A glutamate near the start of a helix, with a proline just before it, sits in the middle of the site that this antibody Fv covers. The target is a DUF1476 domain-containing protein from Polymorphobacter, and the sequence used may be one domain of it. Nothing here is measured: structures and binding effects are all computational predictions.

Target sequence: MTTFDEREAGFEAKFTHDADVEFRIVARANKLLGTWAAGKLGMTPEASEDYARTVVHAEFEKAGHQGVFDKIFSDLAVRGIGISAADVRAAMDATQAEARHQIMDVA

Starting antibody: VH: EVQLLESGPELVRLGASVKVSCKASGYFSINNYMYWVKQSHGKSLEWIGYINAFDGQTSYNQKFKGKATLTVDKSSSTAFMHLNSLTSEDSAVYYCARYDSDDDDDEENMYWGQGTSVTVSS VL: DIVMTQAAPSVPVTPGESVSISCRSSKSLLDLSGKGQLYWFLQRPGQSPQLLIYRASNRYSGVPDRFSGSGSGTAFTLRISKVEAEDVGVYYCMQALLLPATFGGGTKLDVK

The predicted pose of the binder on its target:
């Protein structure tokens, strides 16, 4: 039986680890999504890397991934790319699933 | 440190094929890109295409689609460019190049092979 | 394709003087992150190209501070202050915004 302090430390370590994993999944997903959008925009790999960073950073602007959606949809719309809001949300779902697979498959 | 070593000069006949290799030494990261560039004598540089060395995804300049095929052999850390149906217009120096960026401070690293001279003779 | 134009095919210069090399693009190179996706290379005789400037104004590692890049949108300049004999070669601009990446025709620096 763990002491109270040991049990509390164990809970905090697990909570920190789970949060780190989820953070890495979200960051990976947003990089994949940025790469997807950069492809729609016809960008070179150099420009795509810069763009994907802006998508990763957009995650911290609003709750619930809304910052990422707003950025991607706006950027595509400004360039006249015929991608609907539903298509962007589908890409967000797909890249989240792929990112989770990539991170968890290594474990 | 990353180094790119290309295969040696090629003298080939009209209508033949050639395969240029580019061996990378040093660290391979996920989502690294190997570019290929053509430089004809007395002319500027032309981007041919790239291959993502990790997953094999390619993109080609439309001018070279059907002419060039890019592949990678992960076990040997070697990228290849295959040129088919050679004509005199294919005589050039061909470079491989790798572009890396560092997420920490927005710095860029770029590495070039020494170039492979391809001469197409009649 | 984005056309890159270097109007001067060569520029004579005396060692110790400053020189500017111009590059224009047929389309704005300002990307969605606010960066101009314009690169400068030097190709010395018999050598591979080497990167000098990335994203319009950033010096590549190891490049002397006498090299600087400026410009935005469609007009870009590479400036070389206090030119040295080793600066001889052909200078190319390249856009890396949209596929396919494209190069200017080059400007040869004739160091007298």
């Amino acid at each position: 039986m763990t002491t109270f302090d040991e049990r509390e430390a164990g809970f905090e370590a697990k909570f920190t680890h789970d949060a780190d994993v989820e953070f890495r999944i979200v960051a990976r997903a947003n990089k994949l999504l940025g790469t997807w959008a950069a492809g729609k925009l016809g960008m070179t790999p150099e420009a795509s890397e810069d763009y994907a960073r802006t998508v990763v950073h957009a995650e911290f602007e609003k709750a619930g991934h809304q910052g990422v959606f707003d950025k991607i949809f706006s950027d595509l719309a400004v360039r006249g790319i015929g991608i609907s809001a539903a298509d962007v949300r589908a890409a967000m779902d797909a890249t989240q699933a792929e990112a989770r697979h990539q991170i968890m498959d290594v474990a | 440190e990353v180094q790119l070593l290309e295969s040696g000069p090629e003298l080939v006949r009209l209508g033949a094929s050639v395969k240029v290799s580019c061996k990378a030494s040093g660290y391979f990261s996920i989502n690294n890109y190997m570019y290929w560039v053509k430089q004809s004598h007395g002319k500027s540089l032309e981007w041919i295409g790239y291959i993502n060395a990790f997953d094999g995804q390619t993109s080609y300049n439309q001018k070279f689609k059907g002419k060039a095929t890019l592949t990678v052999d992960k076990s040997s850390s070697t990228a290849f460019m295959h040129l088919n149906s050679l004509t005199s217009e294919d005589s050039a120096v061909y470079y491989c190049a790798r572009y890396d960026s560092d997420d920490d401070d927005d710095e860029e690293n770029m590495y070039w092979g020494q170039g492979t001279s391809v001469t197409v003779s009649s | 394709d984005i056309v890159m134009t270097q109007a001067a095919p060569s520029v004579p210069v005396t060692p110790g003087e400053s020189v500017s090399i111009s590059c224009r693009s047929s389309k704005s190179l300002l990307d969605l992150s606010g960066k101009g996706q314009l690169y400068w290379f030097l190709q010395r005789p018999g050598q591979s190209p080497q990167l000098l400037i990335y994203r319009a104004s950033n010096r590549y590692s190891g490049v002397p501070d006498r090299f600087s890049g400026s410009g935005s949108g469609t007009a870009f300049t590479l400036r070389i202050s206090k030119v040295e004999a080793e600066d001889v070669g052909v200078y190319y601009c390249m856009q890396a915004l949209l596929l396919p990446a494209t190069f200017g025709g080059g400007t040869k620096l004739d160091v007298k």

Numbering runs sequentially along each chain. Antibody residues carry HC or LC for heavy or light chain, and unprefixed residues are the target's.

The glutamate is Glu46, and tyrosines from the antibody surround it and Pro45. On one side, the third LC loop makes backbone hydrogen bonds to the target loop from Gly42 to Thr44. On the other, Asp50 and Arg53 face a mix of antibody charges. Each step mutates the running best, initially this design.

What does HC Tyr35Trp + LC Leu30Val + LC Leu98Ile + LC Leu99Phe do? HC Tyr35 rests on Pro45 and hydrogen-bonds to Glu46, and LC Leu99 lies along the target loop. LC Leu98 only grazes that loop, while LC Leu30 has no steady contact. Predicted affinity decreases sharply, and the starting design stays. The model cannot place the mutant reliably, so there are no new contacts to read. Larger rings may crowd the site, but no single mutation can be blamed.

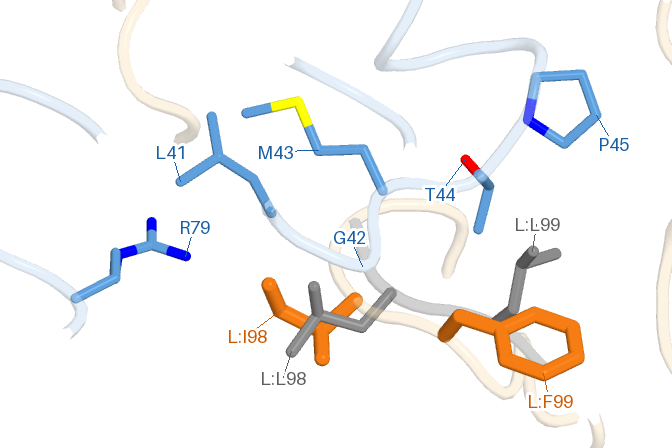
LC Leu99Phe and LC Leu98Ile beside the target stretch from Leu41 to Pro45, with old side chains gray, new ones orange and target residues blue. These views use one predicted model apiece and draw its polar contacts as dashes; the text goes by what most predictions agree on, which may be fewer bonds.

How about smaller side chains, with HC Tyr35Thr + LC Gln37Asn? The tyrosine holds Pro45 and Glu46, and the glutamine touches Ala47 and hydrogen-bonds to Asp50. The pair underperforms in silico and is dropped. Both hydrogen bonds disappear, the antibody shifts, and LC Leu32 leaves Tyr51 and Asp75. The replacements are probably too short to reach the old partners.

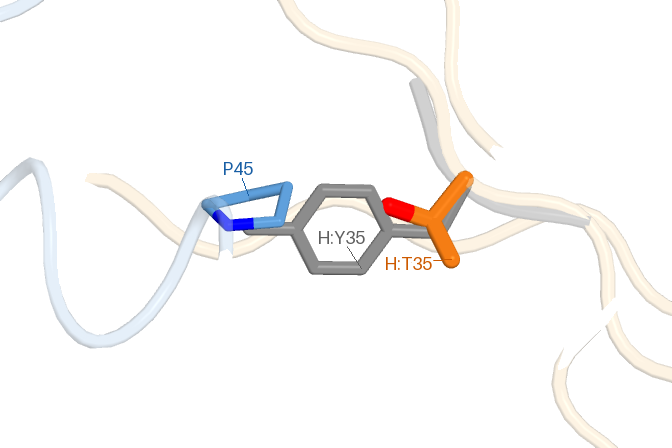
HC Tyr35Thr near Pro45, with the old binder laid onto the new pose.

Does LC Met94Asn matter, given that the methionine merely brushes Glu46? Predicted affinity increases, and this becomes the running best. The asparagine has no steady contact with the target, so its contacts do not explain the gain.

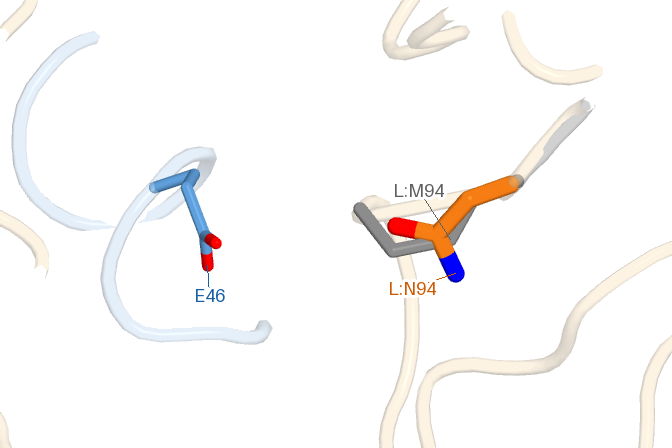
LC Met94Asn shown with Glu46.

What follows from HC Tyr35Asp + LC Leu99Phe? The tyrosine is a partner of Pro45 and Glu46, while the leucine lies against Met43 and Thr44 and bonds to Gly42 through its backbone. This is a far poorer predicted binder and is discarded. No dependable complex emerges. Aspartate could repel Glu46, though LC Leu99Phe is also suspect, being common to this mutant and the earlier one that could not be placed.

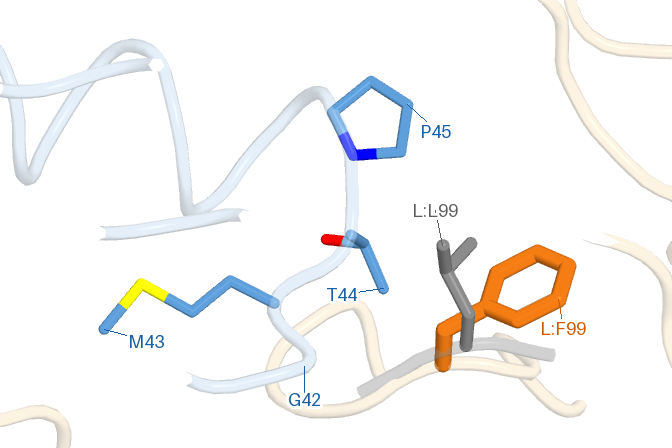
LC Leu99Phe beside Gly42, Met43, Thr44 and Pro45.

How does HC Tyr50Met + LC Leu32Ile + LC Ser33Arg + LC Leu98Ile fare? HC Tyr50 touches Pro45, LC Ser33 touches Asp50, and LC Leu98 skims the target loop. LC Leu32 occupies a patch formed by Met43, Tyr51, Asp75 and Arg79. The set is predicted to be very damaging and is not kept. The methionine still meets Pro45 and the arginine forms a salt bridge with Asp50, but the antibody moves and LC Ile32 trades the patch for Asp50. That lost packing may outweigh the new charge pair.

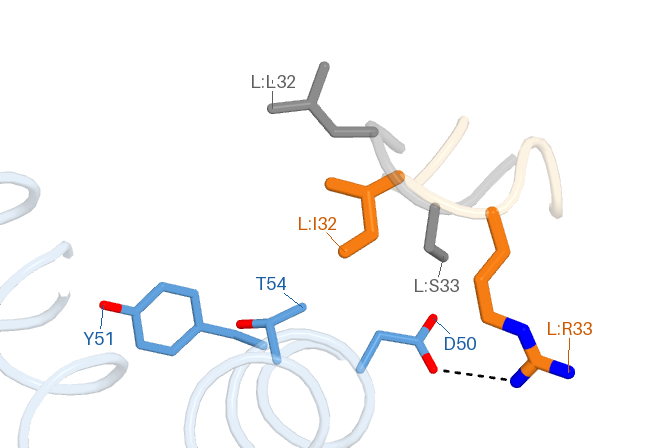
LC Leu32Ile and LC Ser33Arg near Asp50, Tyr51 and Thr54, with the old binder laid onto the new pose.

And LC Leu32Pro + LC Gln37Leu? The leucine fills the Tyr51 patch, and the glutamine bonds to Asp50. By the model, the mutant is much less likely to bind, so the running best stands. Proline reaches Met43 and Tyr51 but not Asp75 or Arg79, and the side chain of LC Leu37 cannot hydrogen-bond. Either loss could contribute.

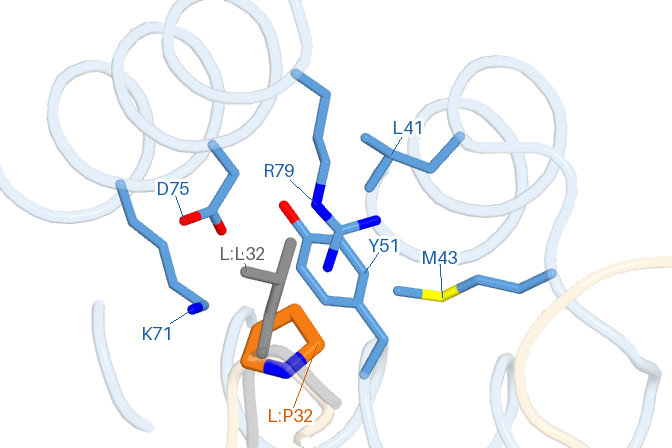
LC Leu32Pro among Met43, Tyr51, Asp75 and Arg79.

What happens with HC Tyr33Ile + HC Tyr99Leu + LC Leu32Glu + LC Ala96Pro? The tyrosines lean on Pro45 and Glu46 respectively, the leucine sits in the Tyr51 patch, and the alanine touches Glu46 while its backbone bonds to Thr44. The combination underperforms badly in silico and is set aside. The pose changes, although three of the four positions keep their partners. The exception is LC Glu32, which gives up its packing for a salt bridge to Arg79, suggesting that charge is a poor substitute for nonpolar surface here.

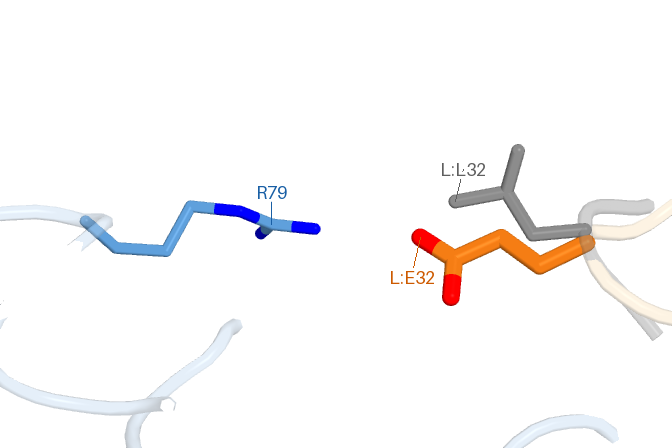
LC Leu32Glu beside Arg79, with the old binder laid onto the new pose.

What is the effect of HC Tyr35Asn + LC Tyr39Asn? Both tyrosines press against Glu46, and HC Tyr35 also hydrogen-bonds to it. The pair is predicted to be tolerated, with no real gain, and is not carried forward. The asparagines make almost no contact, but HC Phe54 now meets Gln102 and HC Glu108 pairs with Arg53, which may compensate. Losing HC Tyr35 therefore seems insufficient by itself to explain the earlier declines.

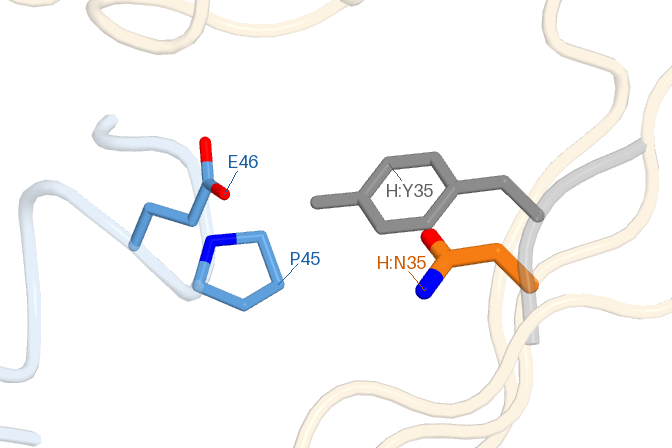
HC Tyr35Asn shown with Pro45 and Glu46.

Where does HC Ala53Pro + HC Ser101Arg lead? The alanine has no steady target contact, while the serine touches Glu49 and hydrogen-bonds to Arg53. The result is a better predicted binder and the new running best. HC Arg101 lies along Glu49 and Arg53 and forms a salt bridge with Asp50, and HC Tyr33 gains a hydrogen bond to Glu49. A long, positive side chain plausibly suits these two acids despite the nearby charge of Arg53. The proline stays off the target, though an indirect contribution is possible.

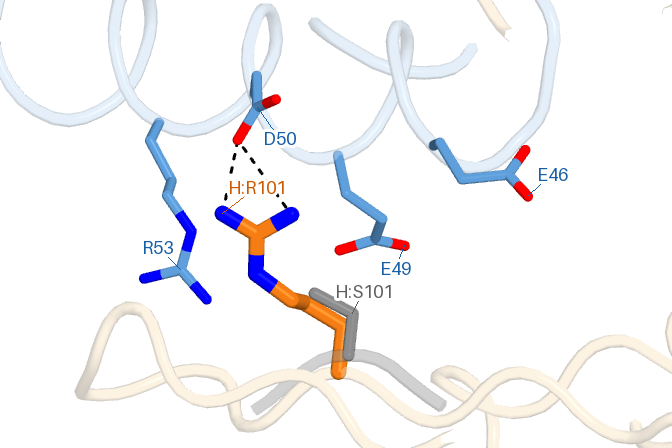
HC Ser101Arg with Glu46, Glu49, Asp50 and Arg53.

What about HC Arg101Lys + LC Ala96Leu? The arginine spans Glu49, Asp50 and Arg53, and the alanine contacts Thr44 and Glu46. Predicted affinity decreases, so both old residues stay. Lysine keeps the salt bridge but loses the packing along the helix, and leucine keeps the backbone bond to Thr44 but loses Glu46. Positive charge alone may not be enough at HC position 101, although the bulkier leucine could equally be responsible.

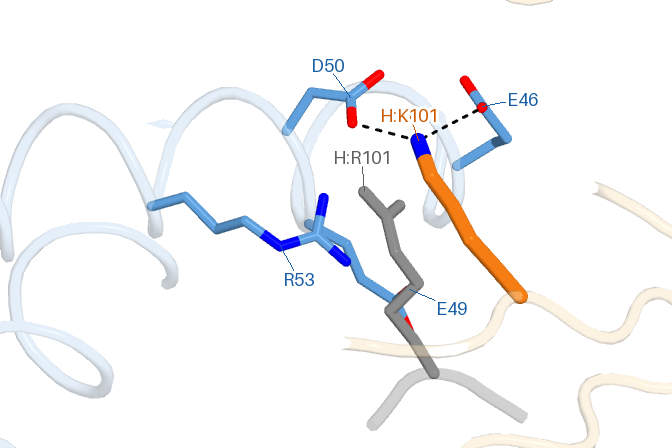
HC Arg101Lys with Glu46, Glu49, Asp50 and Arg53.

How does the model respond to HC Asn31Lys + HC Met110Tyr + LC Leu32Phe + LC Ala101His? HC Asn31 hydrogen-bonds to the target's Lys31, and HC Met110 has no steady contact. LC Leu32 touches Tyr51 and Asp75, and LC Ala101 just reaches Thr44. The set is predicted to be advantageous, and all four mutations enter the running best. HC Tyr110 and LC His101 each hydrogen-bond to Glu46, while LC Phe32 covers Met43, Tyr51, Asp75 and Arg79. New donors for the carboxylate and a fuller patch probably outweigh placing HC Lys31 near the target's lysine, but the credit cannot be divided.

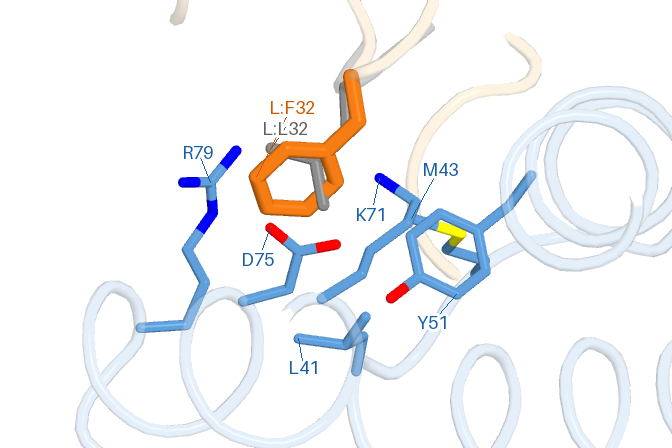
LC Leu32Phe among Met43, Tyr51, Asp75 and Arg79.

What comes of HC Lys31His + HC Arg101Ser + HC Tyr110Ile + LC His101Ala? The lysine sits near the target's Lys31, the arginine pairs with Asp50, and the other two bond to Glu46. This version is less likely to bind, by the model, and is dropped. The two lysines no longer meet and the serine bonds to Glu49, but the salt bridge and both of those Glu46 bonds vanish. This supports their value as a group.

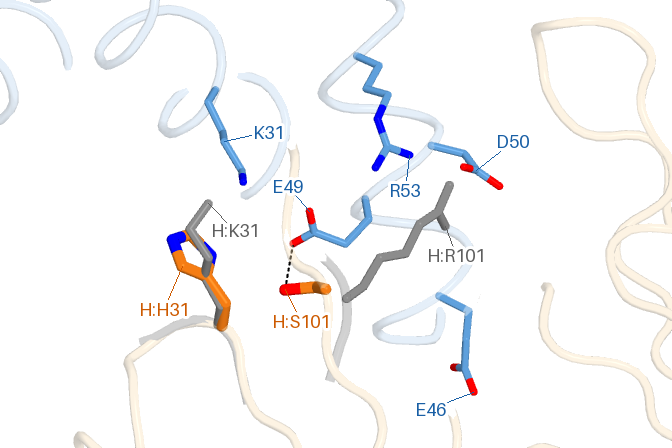
HC Arg101Ser and HC Lys31His with the target's Lys31, Glu49, Asp50 and Arg53.

Does HC Tyr99Trp change anything? The tyrosine rests against Pro45 and Glu46. Predicted affinity is about the same, and tyrosine stays. Tryptophan keeps both contacts and adds Glu49, but HC Tyr110 loses its hydrogen bond to Glu46 and HC Arg101 comes off Glu49. The gains and losses may cancel.

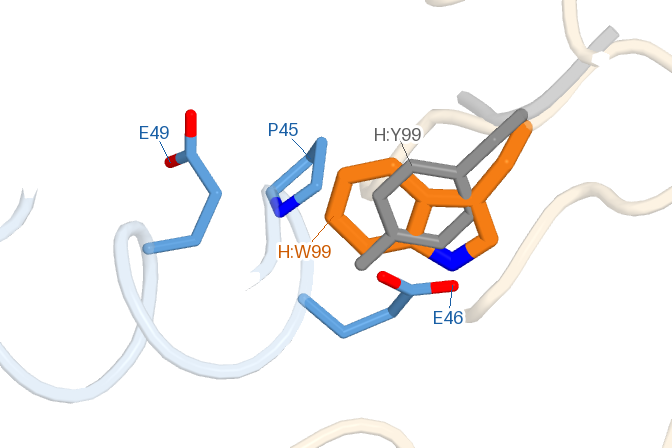
HC Tyr99Trp beside Pro45, Glu46 and Glu49.

What does LC Gln37Arg bring? The glutamine touches Ala47 and hydrogen-bonds to Asp50. The mutant performs about equally in silico, leaving the running best unchanged. Arginine keeps Ala47, forms a salt bridge with Asp50 and bonds to the backbone of Glu46. Asp50 already pairs with HC Arg101 and LC Lys35, so another positive partner may add little.

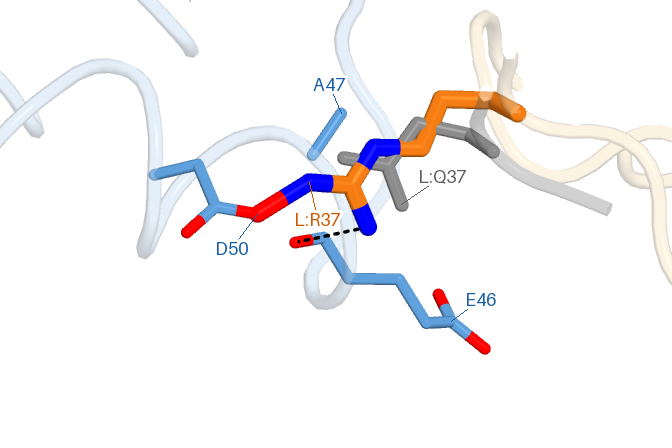
LC Gln37Arg beside Glu46, Ala47 and Asp50.

How does HC Tyr99Leu + HC Tyr110Phe + LC Leu97Phe + LC Leu99Tyr turn out? Both tyrosines contact Glu46, and the leucines make backbone bonds to Thr44 and Gly42 respectively. It is a poorer predicted binder and is not adopted. The backbone bonds survive, and LC Phe97 gains Met43 and Arg79. However, LC Tyr99 no longer lies against Met43 and Thr44, HC Leu99 misses Pro45, and HC Phe110 lacks the hydroxyl that bonded to Glu46. Extra contact at the edge apparently does not repay these losses.

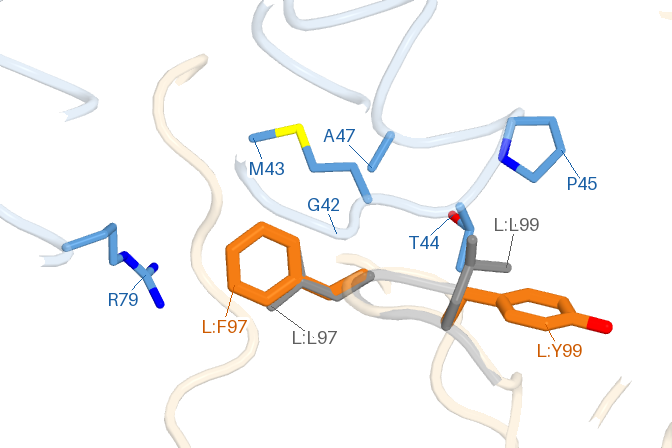
LC Leu97Phe and LC Leu99Tyr with Gly42, Met43, Thr44 and Arg79.

And what of HC Tyr99Phe + HC Asp105Met + HC Tyr110Phe + LC Leu98Val? The tyrosines flank Glu46, the aspartate's backbone bonds to Arg53, and the leucine grazes the target loop. The mutant underperforms in silico, and the running best holds. Valine behaves much like leucine, but HC Phe99 loses Pro45, HC Met105 loses Arg53, and HC Phe110 hardly reaches Glu46. The hydroxyl of HC Tyr110 again looks useful, though it is never removed alone.

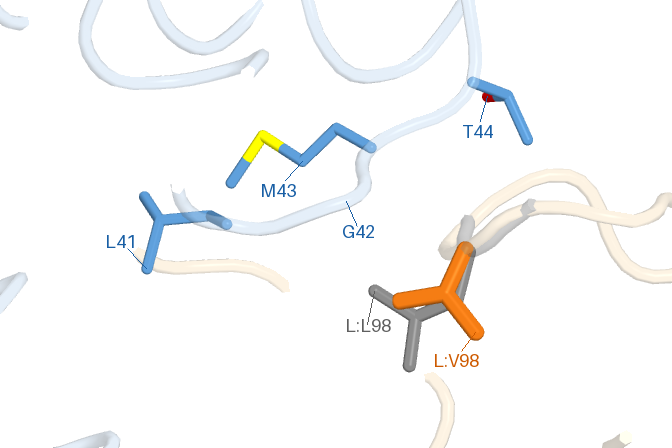
LC Leu98Val beside Leu41, Gly42, Met43 and Thr44.

The overall best design carries HC Asn31Lys + HC Ala53Pro + HC Ser101Arg + HC Met110Tyr + LC Leu32Phe + LC Met94Asn + LC Ala101His. It is a far better predicted binder than the start, and its interface is modelled with confidence.

Its sequence: VH: EVQLLESGPELVRLGASVKVSCKASGYFSIKNYMYWVKQSHGKSLEWIGYINPFDGQTSYNQKFKGKATLTVDKSSSTAFMHLNSLTSEDSAVYYCARYDRDDDDDEENYYWGQGTSVTVSS VL: DIVMTQAAPSVPVTPGESVSISCRSSKSLLDFSGKGQLYWFLQRPGQSPQLLIYRASNRYSGVPDRFSGSGSGTAFTLRISKVEAEDVGVYYCNQALLLPHTFGGGTKLDVK

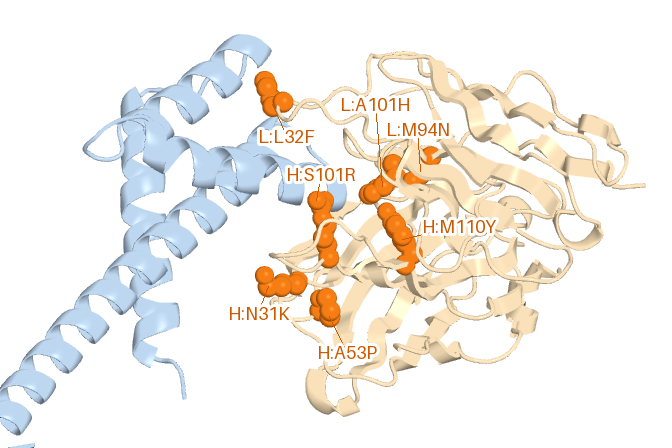
The whole final complex, with the target pale blue, the binder pale orange and the side chains that differ from the start as orange spheres.

So what does this target want from a binder? The predictions favor rings and hydrogen-bond donors around Pro45 and Glu46, with HC Tyr110 and LC His101 joining the original tyrosines. That group has some give: tryptophan is tolerated at HC position 99, as are asparagines at HC 35 and LC 39 together. Asp50 appears to suit arginine at HC 101 and a donor long enough to reach it at LC 37, either glutamine or arginine. The Tyr51 patch is best served by a broad nonpolar side chain, phenylalanine at LC 32. Along the target loop, the favored design keeps the backbone bonds of LC Ala96, LC Leu97 and LC Leu99. Asparagine at LC 94 helps for reasons the contacts do not show.

The predictions disfavor designs with isoleucine, proline or glutamate at LC 32, aromatic rings at LC 99, asparagine or leucine at LC 37, tryptophan, threonine or aspartate at HC 35, or a side chain unable to hydrogen-bond at HC 110. All of these cautions come from combined mutations, so they are strongest where the same pattern recurs across steps.